Mutations in a minibinder against a Pigmentibacter hemerythrin domain

The target is a hemerythrin domain-containing protein from Pigmentibacter, possibly a single domain of the full protein.

Target sequence: MDIIKKLINDHHNALALIEKLEKRTQKNDDKTQELVQKLYDEISLHAKSEEKALYKMCEKKNIKLRDIVLEGKIEHSLITRLLEKLISTTPGEDGKFKAILFVLKELLEHHALCDEEEELFPQIKKYFTERELIEMGKFFDDYKEELTVQ

The binder is a helical miniprotein of 67 residues.

Starting sequence: MKPLIDMSSSEILEYFAERLEGGSEDAIVEILIELADYIEEVKKEHGKNKKGRKKRIKIIIAILLLI

In silico complex, binder last:
């Protein structure tokens, strides 16, 4: 499976977790905490592995791809910071958790659907062969496994 | 003071930048609450704002870079 299909799958999984959390913004319980932690872990693993397996290759390939992935790195950093705030925020009626989750969803949808799936991925298909994309997919999985064992 | 929905992009950024002076964790969370309310209101008022999403995201990114 090529890296593009793997990344799209990760995006769907992350957005599905956010949809579950949207239904729990008033529930200060273990399940909500588990979902927030799972979302953080999955996005962090995805972002680090994507930067290593795909963004690195894009930076070497040409200036257009380099500029796109530099913006993507900034978006990864901001998403991570929002997730850290979400973890430290108690769900409840004061609206803090709901607001952080809302801003996170807006940024994550833009990053995943617009910047990557609509813009970046069509461009990388022009510059990398199908075999190269499959090799990147294997490296992406191997690197995720390495980070998870650590 | 006029509502955020009536402000220009630069007025919005200046408003939030002034609120960030002091840099407390509580101020950051309050800014995120106000930002979320603003974005929700813009989406409701401009339900057919085709591809205006880029401008909302630029405001979000700029504010997040400030905090």
């Amino acid at each position: 499976m090529d890296i593009i299909k793997k990344l799209i799958n990760d995006h769907h999984n992350a957005l599905a977790l956010i949809e579950k959390l949207e239904k729990r913004t008033q529930k200060n319980d273990d399940k909500t905490q588990e979902l927030v932690q799972k979302l953080y872990d999955e996005i962090s693993l995805h972002a680090k592995s994507e930067e290593k397996a795909l963004y690195k290759m894009c930076e070497k390939k040409n200036i257009k791809l380099r500029d796109i992935v530099l913006e993507g790195k900034i978006e990864h950093s901001l998403i991570t910071r929002l997730l850290e705030k979400l973890i430290s925020t108690t769900p409840g009626e004061d609206g803090k958790f709901k607001a952080i989750l809302f801003v996170l969803k807006e940024l994550l949808e833009h990053h995943a659907l617009c910047d990557e799936e609509e813009e970046l991925f069509p461009q990388i298909k022009k510059y990398f062969t199908e075999r190269e994309l499959i090799e990147m997919g294997k490296f992406f999985d191997d690197y995720k496994e390495e980070l998870t064992v650590q | 003071m006029k509502p955020l929905i009536d402000m220009s992009s630069s007025e919005i950024l200046e408003y939030f930048a002034e609120r960030l002076e002091g840099g407390s964790e509580d101020a950051i969370v309050e800014i995120l609450i106000e930002l979320a309310d603003y974005i929700e209101e813009v989406k409701k008022e401009h339900g057919k704002n085709k591809k205006g999403r880029k401008k909302r995201i630029k405001i979000i990114i700029a504010i997040l870079l400030l905090i």

The site is a largely helical face of the target, where hydrophobic Leu78, Leu82, Ala99, Phe102 and Val103 lie among polar Arg81, Lys85, Lys96, Glu106 and His110. The binder meets it with its second and third helices. All structures and binding outcomes here are computed, and none has been measured. Each variant is made from the incumbent, the best design so far, and compared with it.

1. p.Leu64Ser changes a residue in the binder's third helix that rests against target Leu78 and Leu82 and makes a backbone hydrogen bond to Arg81. This variant is predicted to bind the target worse, and the starting design stays. No reliable bound arrangement emerges, so the new contacts are unknown. A small, polar serine probably cannot cover the target's leucines as leucine does.

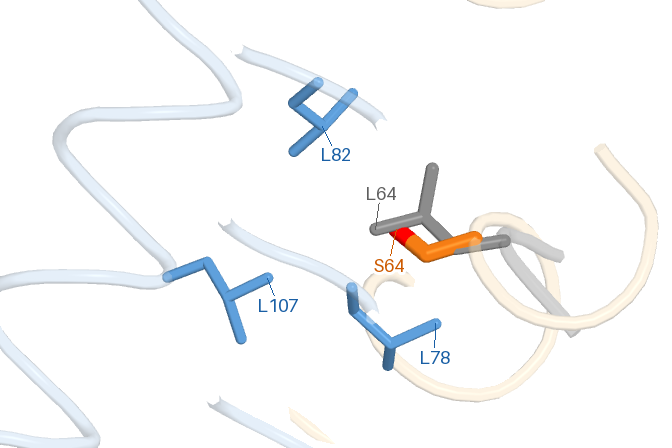
The p.Leu64Ser site with target Leu78, Leu82 and Leu107, showing the old side chain in gray, the new one in orange and target residues in blue. In every panel, a dashed line is a polar contact in that particular model; the text counts only contacts that most of the models share.

2. p.Leu13Ile falls in the first helix, where the leucine has no lasting contact with the target. Were the binder to take it on, the predicted result would be improved binding, so it enters the incumbent. Isoleucine makes no lasting contact either. The interface does not explain the gain, which may come from packing within the binder.

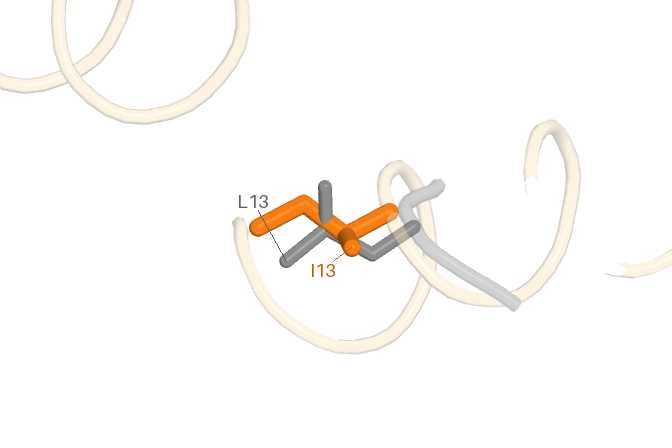
The p.Leu13Ile site, with no target residue near enough to draw.

3. p.Glu25Ala replaces a second-helix glutamate that forms a salt bridge with target Lys85. With this mutation, predicted binding weakens, and it is dropped. Alanine does not engage the target. Binder Ile61 also loses target Leu107, and binder Ile67 loses its backbone hydrogen bond to target Arg81. The charge pair may help hold the wider interface in register.

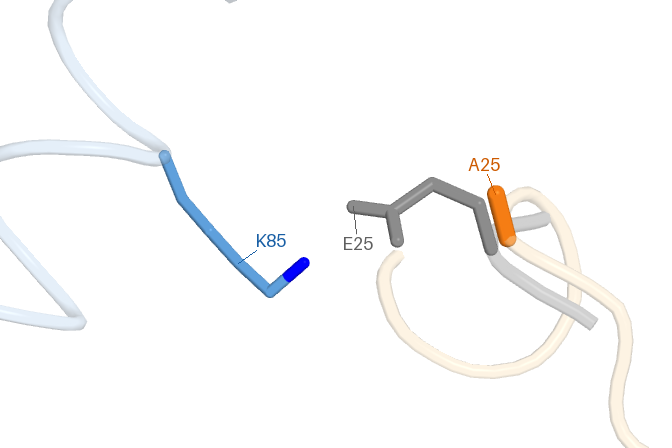
The p.Glu25Ala site with target Lys85.

4. p.Val29Thr alters a second-helix residue lying against target Lys96. Once it is in the sequence, predicted affinity is higher, and it is carried forward. Threonine keeps the Lys96 contact. Elsewhere, binder Ile33 reaches target Gly95 and binder Arg53 gains a hydrogen bond to target His110, while binder Ile61 loses target Leu107. Threonine has valine's branched shape but carries a hydroxyl, which plausibly suits this charged edge better.

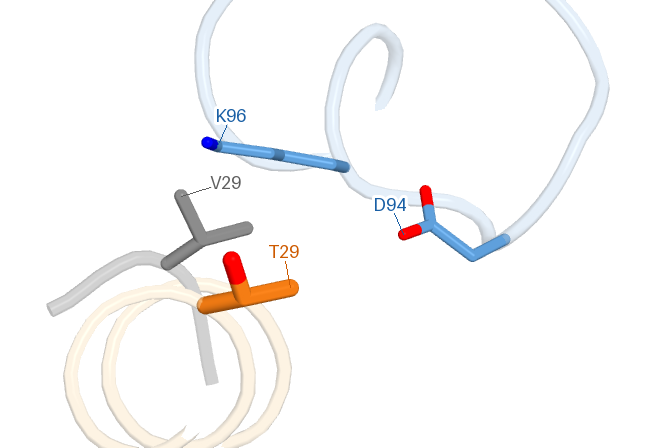
The p.Val29Thr site with target Asp94 and Lys96.

5. p.Ala27Gly removes a second-helix methyl group that has no persistent target contact. Edited this way, the binder is expected to bind less strongly, so alanine stays. Glycine is likewise out of contact. Binder Ile61 regains target Leu107, but binder Leu35 loses target Val103 and the hydrogen bond from binder Arg53 to target His110 disappears. Glycine's flexibility may loosen a helix that presents much of the interface.

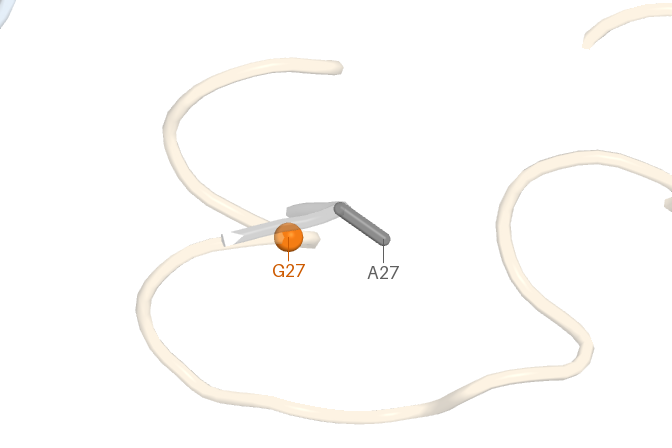
The p.Ala27Gly site, with no target residue within drawing range.

6. p.Leu64Asn returns to the leucine that covers target Leu78 and Leu82 and bonds through its backbone to Arg81. Next to the incumbent, this variant is predicted to bind far worse and is set aside. Asparagine keeps these contacts, while binder Ile60 and Ile67 gain target Val103 and Lys85, respectively. Contact alone is evidently not enough: an amide against leucines probably gives up water without finding hydrogen-bond partners in return.

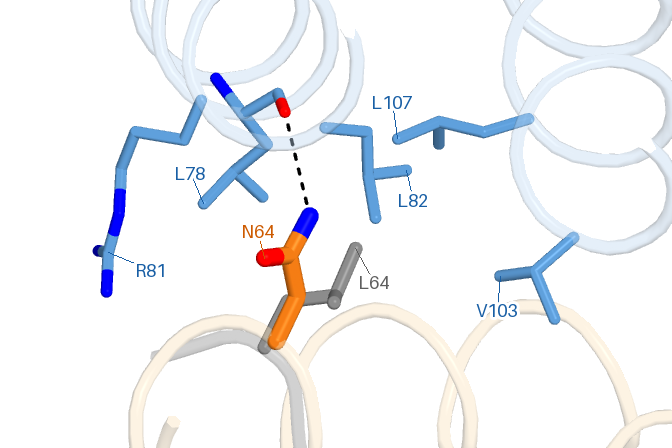
The p.Leu64Asn site with target Leu78, Arg81, Leu82, Val103 and Leu107.

7. p.Arg53Gly removes a third-helix side chain that hydrogen-bonds to target His110 and touches Cys114. The prediction for this variant is about the same binding, and the incumbent stands. Glycine keeps neither interaction, which suggests that the arginine's contacts at this end of the site contribute little overall.

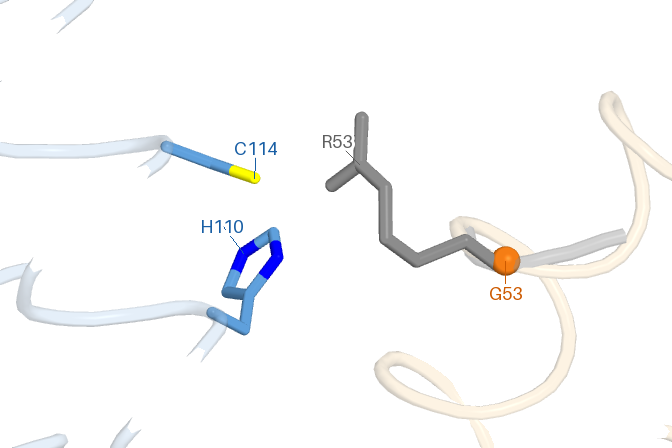
The p.Arg53Gly site with target His110 and Cys114.

8. p.Arg53Asn puts a short amide in place of the same arginine, the partner of target His110 and Cys114. Were the binder to adopt it, the result would be weaker predicted binding, so arginine remains. Asparagine loses both partners, but glycine does too without a penalty. The contacts therefore do not explain the difference.

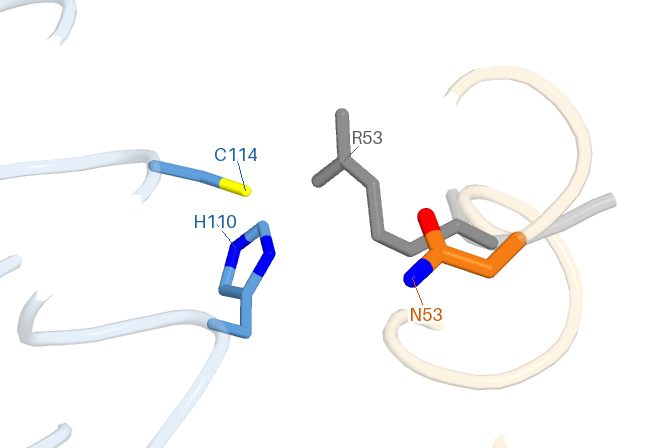
The p.Arg53Asn site with target His110 and Cys114.

9. p.Leu65Gln changes a residue near the end of the third helix that leans on target Leu78. With it, modelled binding improves, and the variant becomes the incumbent. Glutamine still touches Leu78, although binder Ile33 loses target Ala99 and binder Arg53 loses its hydrogen bond to target His110. Position 65 may be partly exposed, letting glutamine's methylenes meet the leucine while its amide stays in water.

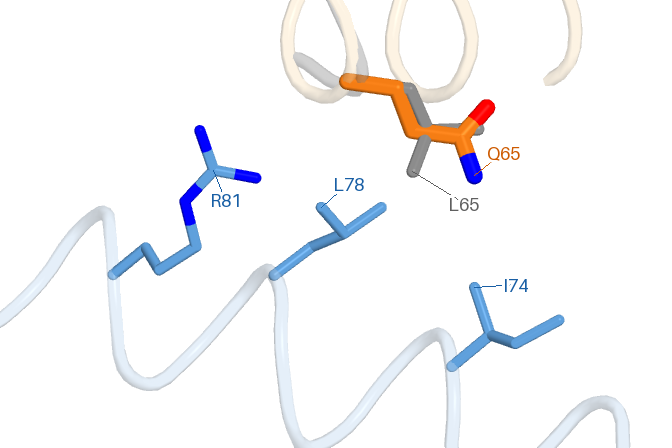
The p.Leu65Gln site with target Ile74, Leu78 and Arg81.

10. p.Ile33Lys introduces a charge in the second helix, where isoleucine touches Gly95 in a target loop. Once it is in place, predicted affinity is essentially unchanged, and isoleucine is retained. Lysine keeps the Gly95 contact and adds a hydrogen bond to the backbone of target Asp94. Such a bond probably competes with water and yields little net gain.

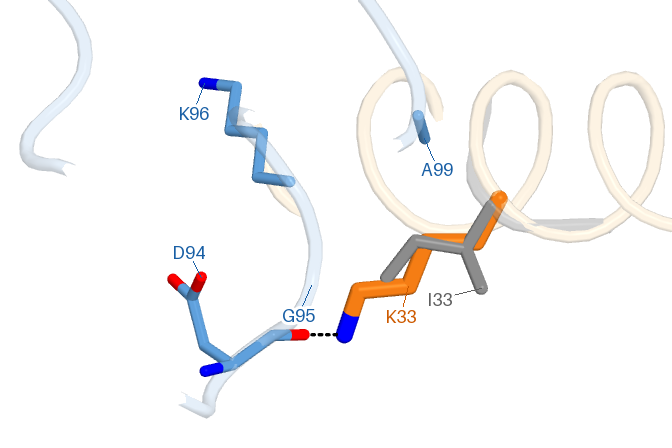
The p.Ile33Lys site with target Asp94, Gly95, Lys96 and Ala99.

11. p.Ile5Val shortens a residue in the binder's N-terminal loop that has no regular contact with the target. If edited this way, the binder is expected to bind about as strongly, and the mutation is not kept. Valine also stays clear, consistent with a conservative change away from the interface.

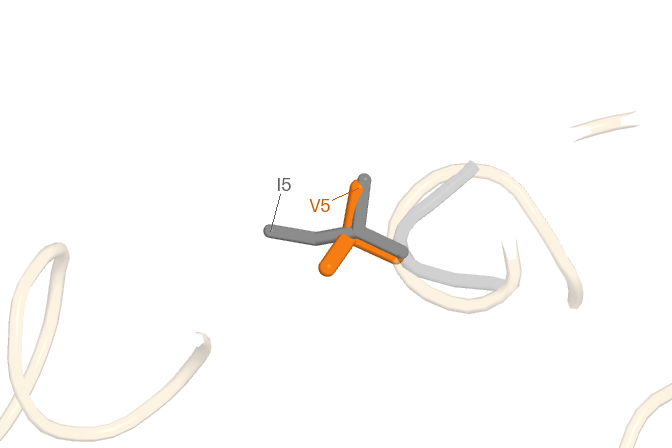
The p.Ile5Val site, with no target residue close enough to show.

12. p.Ile57Leu moves the branch point of a third-helix side chain that sits against target His110. Beside the incumbent, the variant is predicted to bind worse and is discarded. Leucine still meets His110, and binder Ile33 regains target Ala99. These contacts do not account for the loss, though isoleucine's shape may fit the histidine ring or neighboring binder residues better.

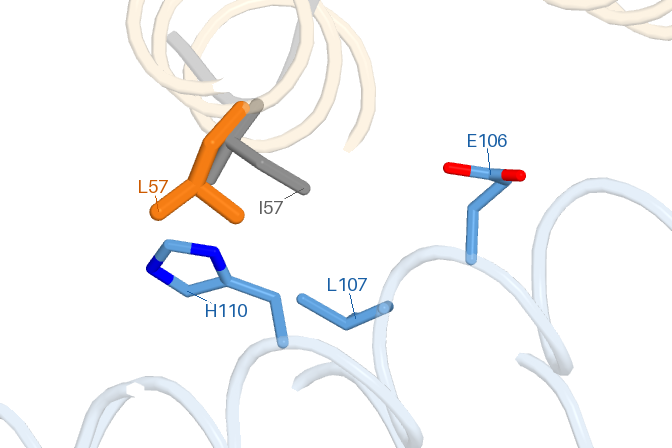
The p.Ile57Leu site with target Glu106, Leu107 and His110.

13. p.Leu64Ala trims the leucine that spans target Leu78 and Leu82 and has a backbone bond to Arg81. Here the prediction is far worse binding, so leucine stays. Alanine keeps Leu78 and the backbone bond but no longer reaches Leu82, and a new backbone bond from binder Gln65 to target Arg81 does not compensate. Taken with serine and asparagine, this suggests that the position needs both bulk and hydrophobicity.

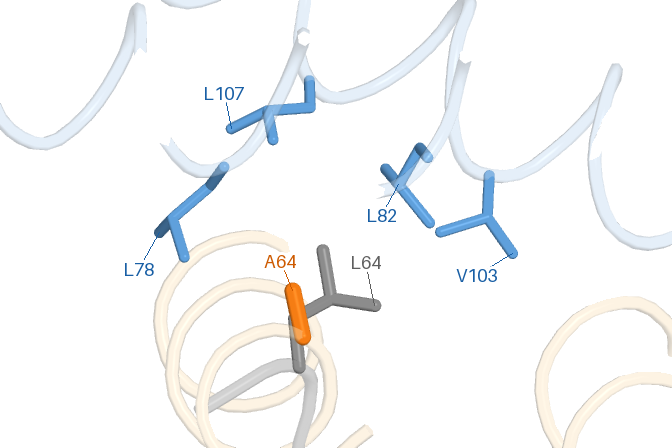
The p.Leu64Ala site with target Leu78, Leu82, Val103 and Leu107.

14. p.Ile61Val shortens a third-helix residue in contact with target Leu78. Were the binder to carry it, the predicted result would be little change in binding, and the incumbent holds. Valine still reaches Leu78, so isoleucine's extra carbon appears dispensable.

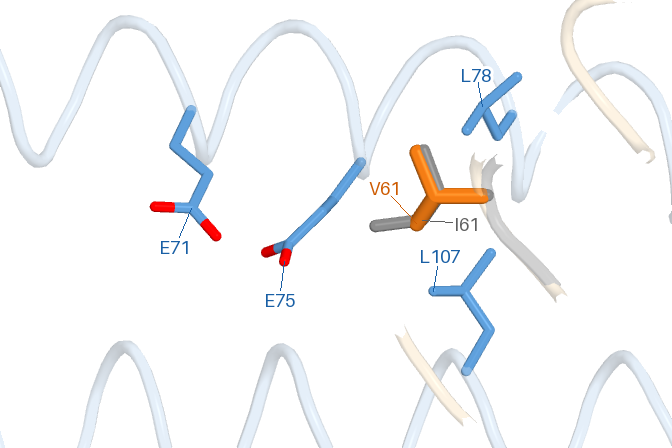
The p.Ile61Val site with target Glu71, Glu75, Leu78 and Leu107.

15. p.Leu32Lys replaces a second-helix leucine nestled against target Ile100. With this mutation, predicted binding weakens sharply, and it is rejected. The variant cannot be placed on the target with confidence. The likely cause is a charge forced against a hydrophobic surface, perhaps worsened by repulsion from target Lys85 and Lys96.

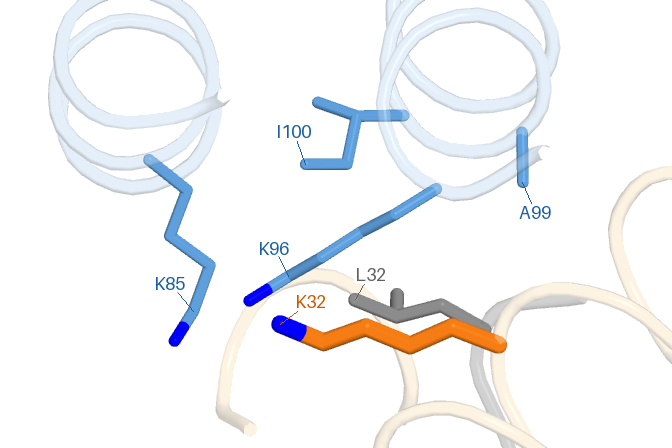
The p.Leu32Lys variant laid onto the earlier design's pose, with target Lys85, Lys96, Ala99 and Ile100.

16. p.Ile39Val shortens a second-helix side chain that contacts target Phe102 and Glu106. Once it is made, computed affinity is about the same, and isoleucine stays. Valine keeps both contacts, while binder Ile33 picks up target Lys96 and Ala99. A slightly smaller branched side chain seems sufficient here.

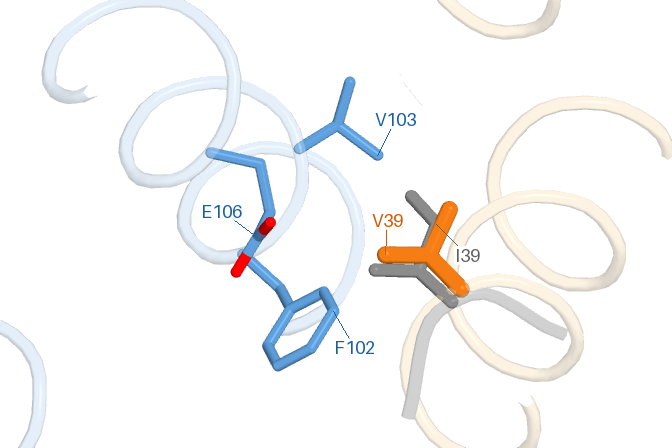
The p.Ile39Val site with target Phe102, Val103 and Glu106.

17. p.Glu25Ala is now applied to an incumbent whose glutamate pairs with target Lys96 instead of Lys85. So edited, the binder is expected to bind far less strongly, and glutamate is kept. The salt bridge vanishes and binder Glu40 loses target Phe102, although binder Ile33 gains target Lys96 and Ala99. A penalty in both backgrounds suggests that an acid near these lysines matters, whichever one it pairs with.

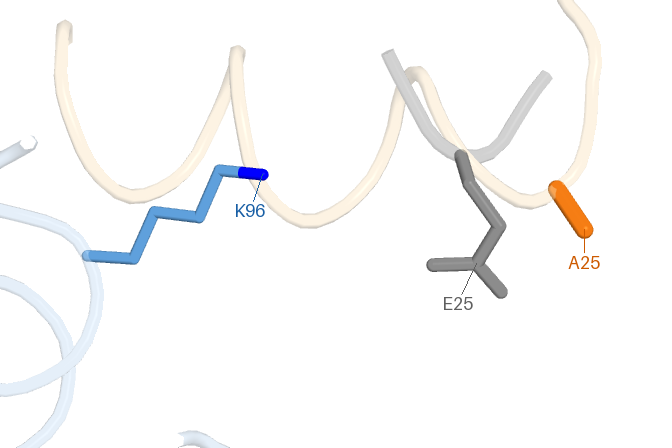
The p.Glu25Ala site with target Lys96.

18. p.Ala36Phe enlarges a second-helix residue that fits against target Ala99 and Phe102. Compared with the incumbent, this variant is predicted to bind far worse and is not adopted. Phenylalanine keeps both contacts and adds target Lys98. Binder Leu32 loses target Ile100, binder Ile33 trades target Gly95 for Lys96 and Ala99, and binder Glu25 switches from target Lys96 to Lys85. The ring probably wedges the helix out of its close fit.

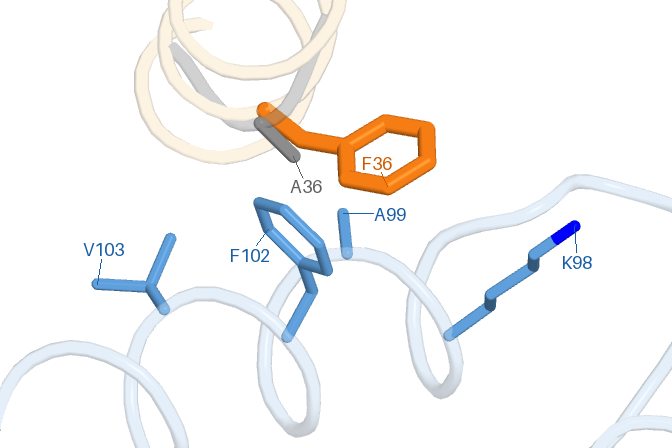
The p.Ala36Phe site with target Lys98, Ala99, Phe102 and Val103.

The best design overall carries p.Leu13Ile + p.Val29Thr + p.Leu65Gln. It is predicted to bind far better than the starting design, and its interface is modelled with confidence.

Final sequence: MKPLIDMSSSEIIEYFAERLEGGSEDAITEILIELADYIEEVKKEHGKNKKGRKKRIKIIIAILQLI

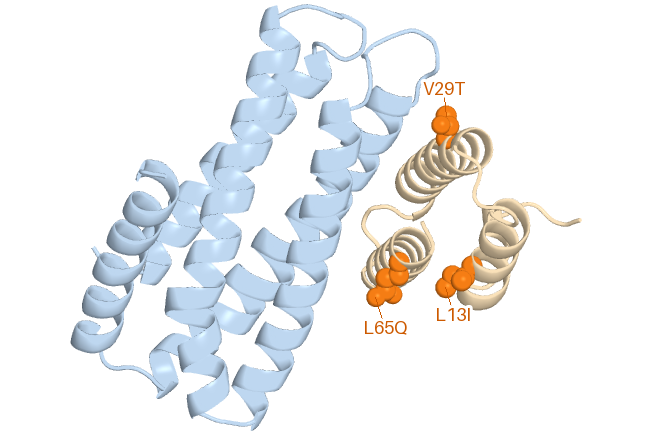
The final complex, with the target in pale blue, the binder in pale orange and side chains that differ from the start as orange spheres.

For this target, the predictions favor large hydrophobic side chains at two binder positions: Leu64 over target Leu78 and Leu82, and Leu32 against target Ile100. They also favor a small residue at binder position 36, facing target Ala99 and Phe102, and a glutamate at 25, within reach of target Lys85 or Lys96. Isoleucine is preferred to leucine at 57, against target His110, while isoleucine or valine serves at 39 and 61. Binder Leu35 on target Val103 and the salt bridges from binder Lys43 and Arg56 to target Glu106 are present at both start and finish, but no variant tests them.

At the margins, the predictions favor uncharged polar residues, with threonine at binder position 29 and glutamine at 65. Position 33 tolerates lysine, and isoleucine at 13 helps without touching the target. They argue against small or polar residues at 64, lysine at 32, an aromatic ring at 36, loss of the acid at 25, glycine at 27 and asparagine at 53.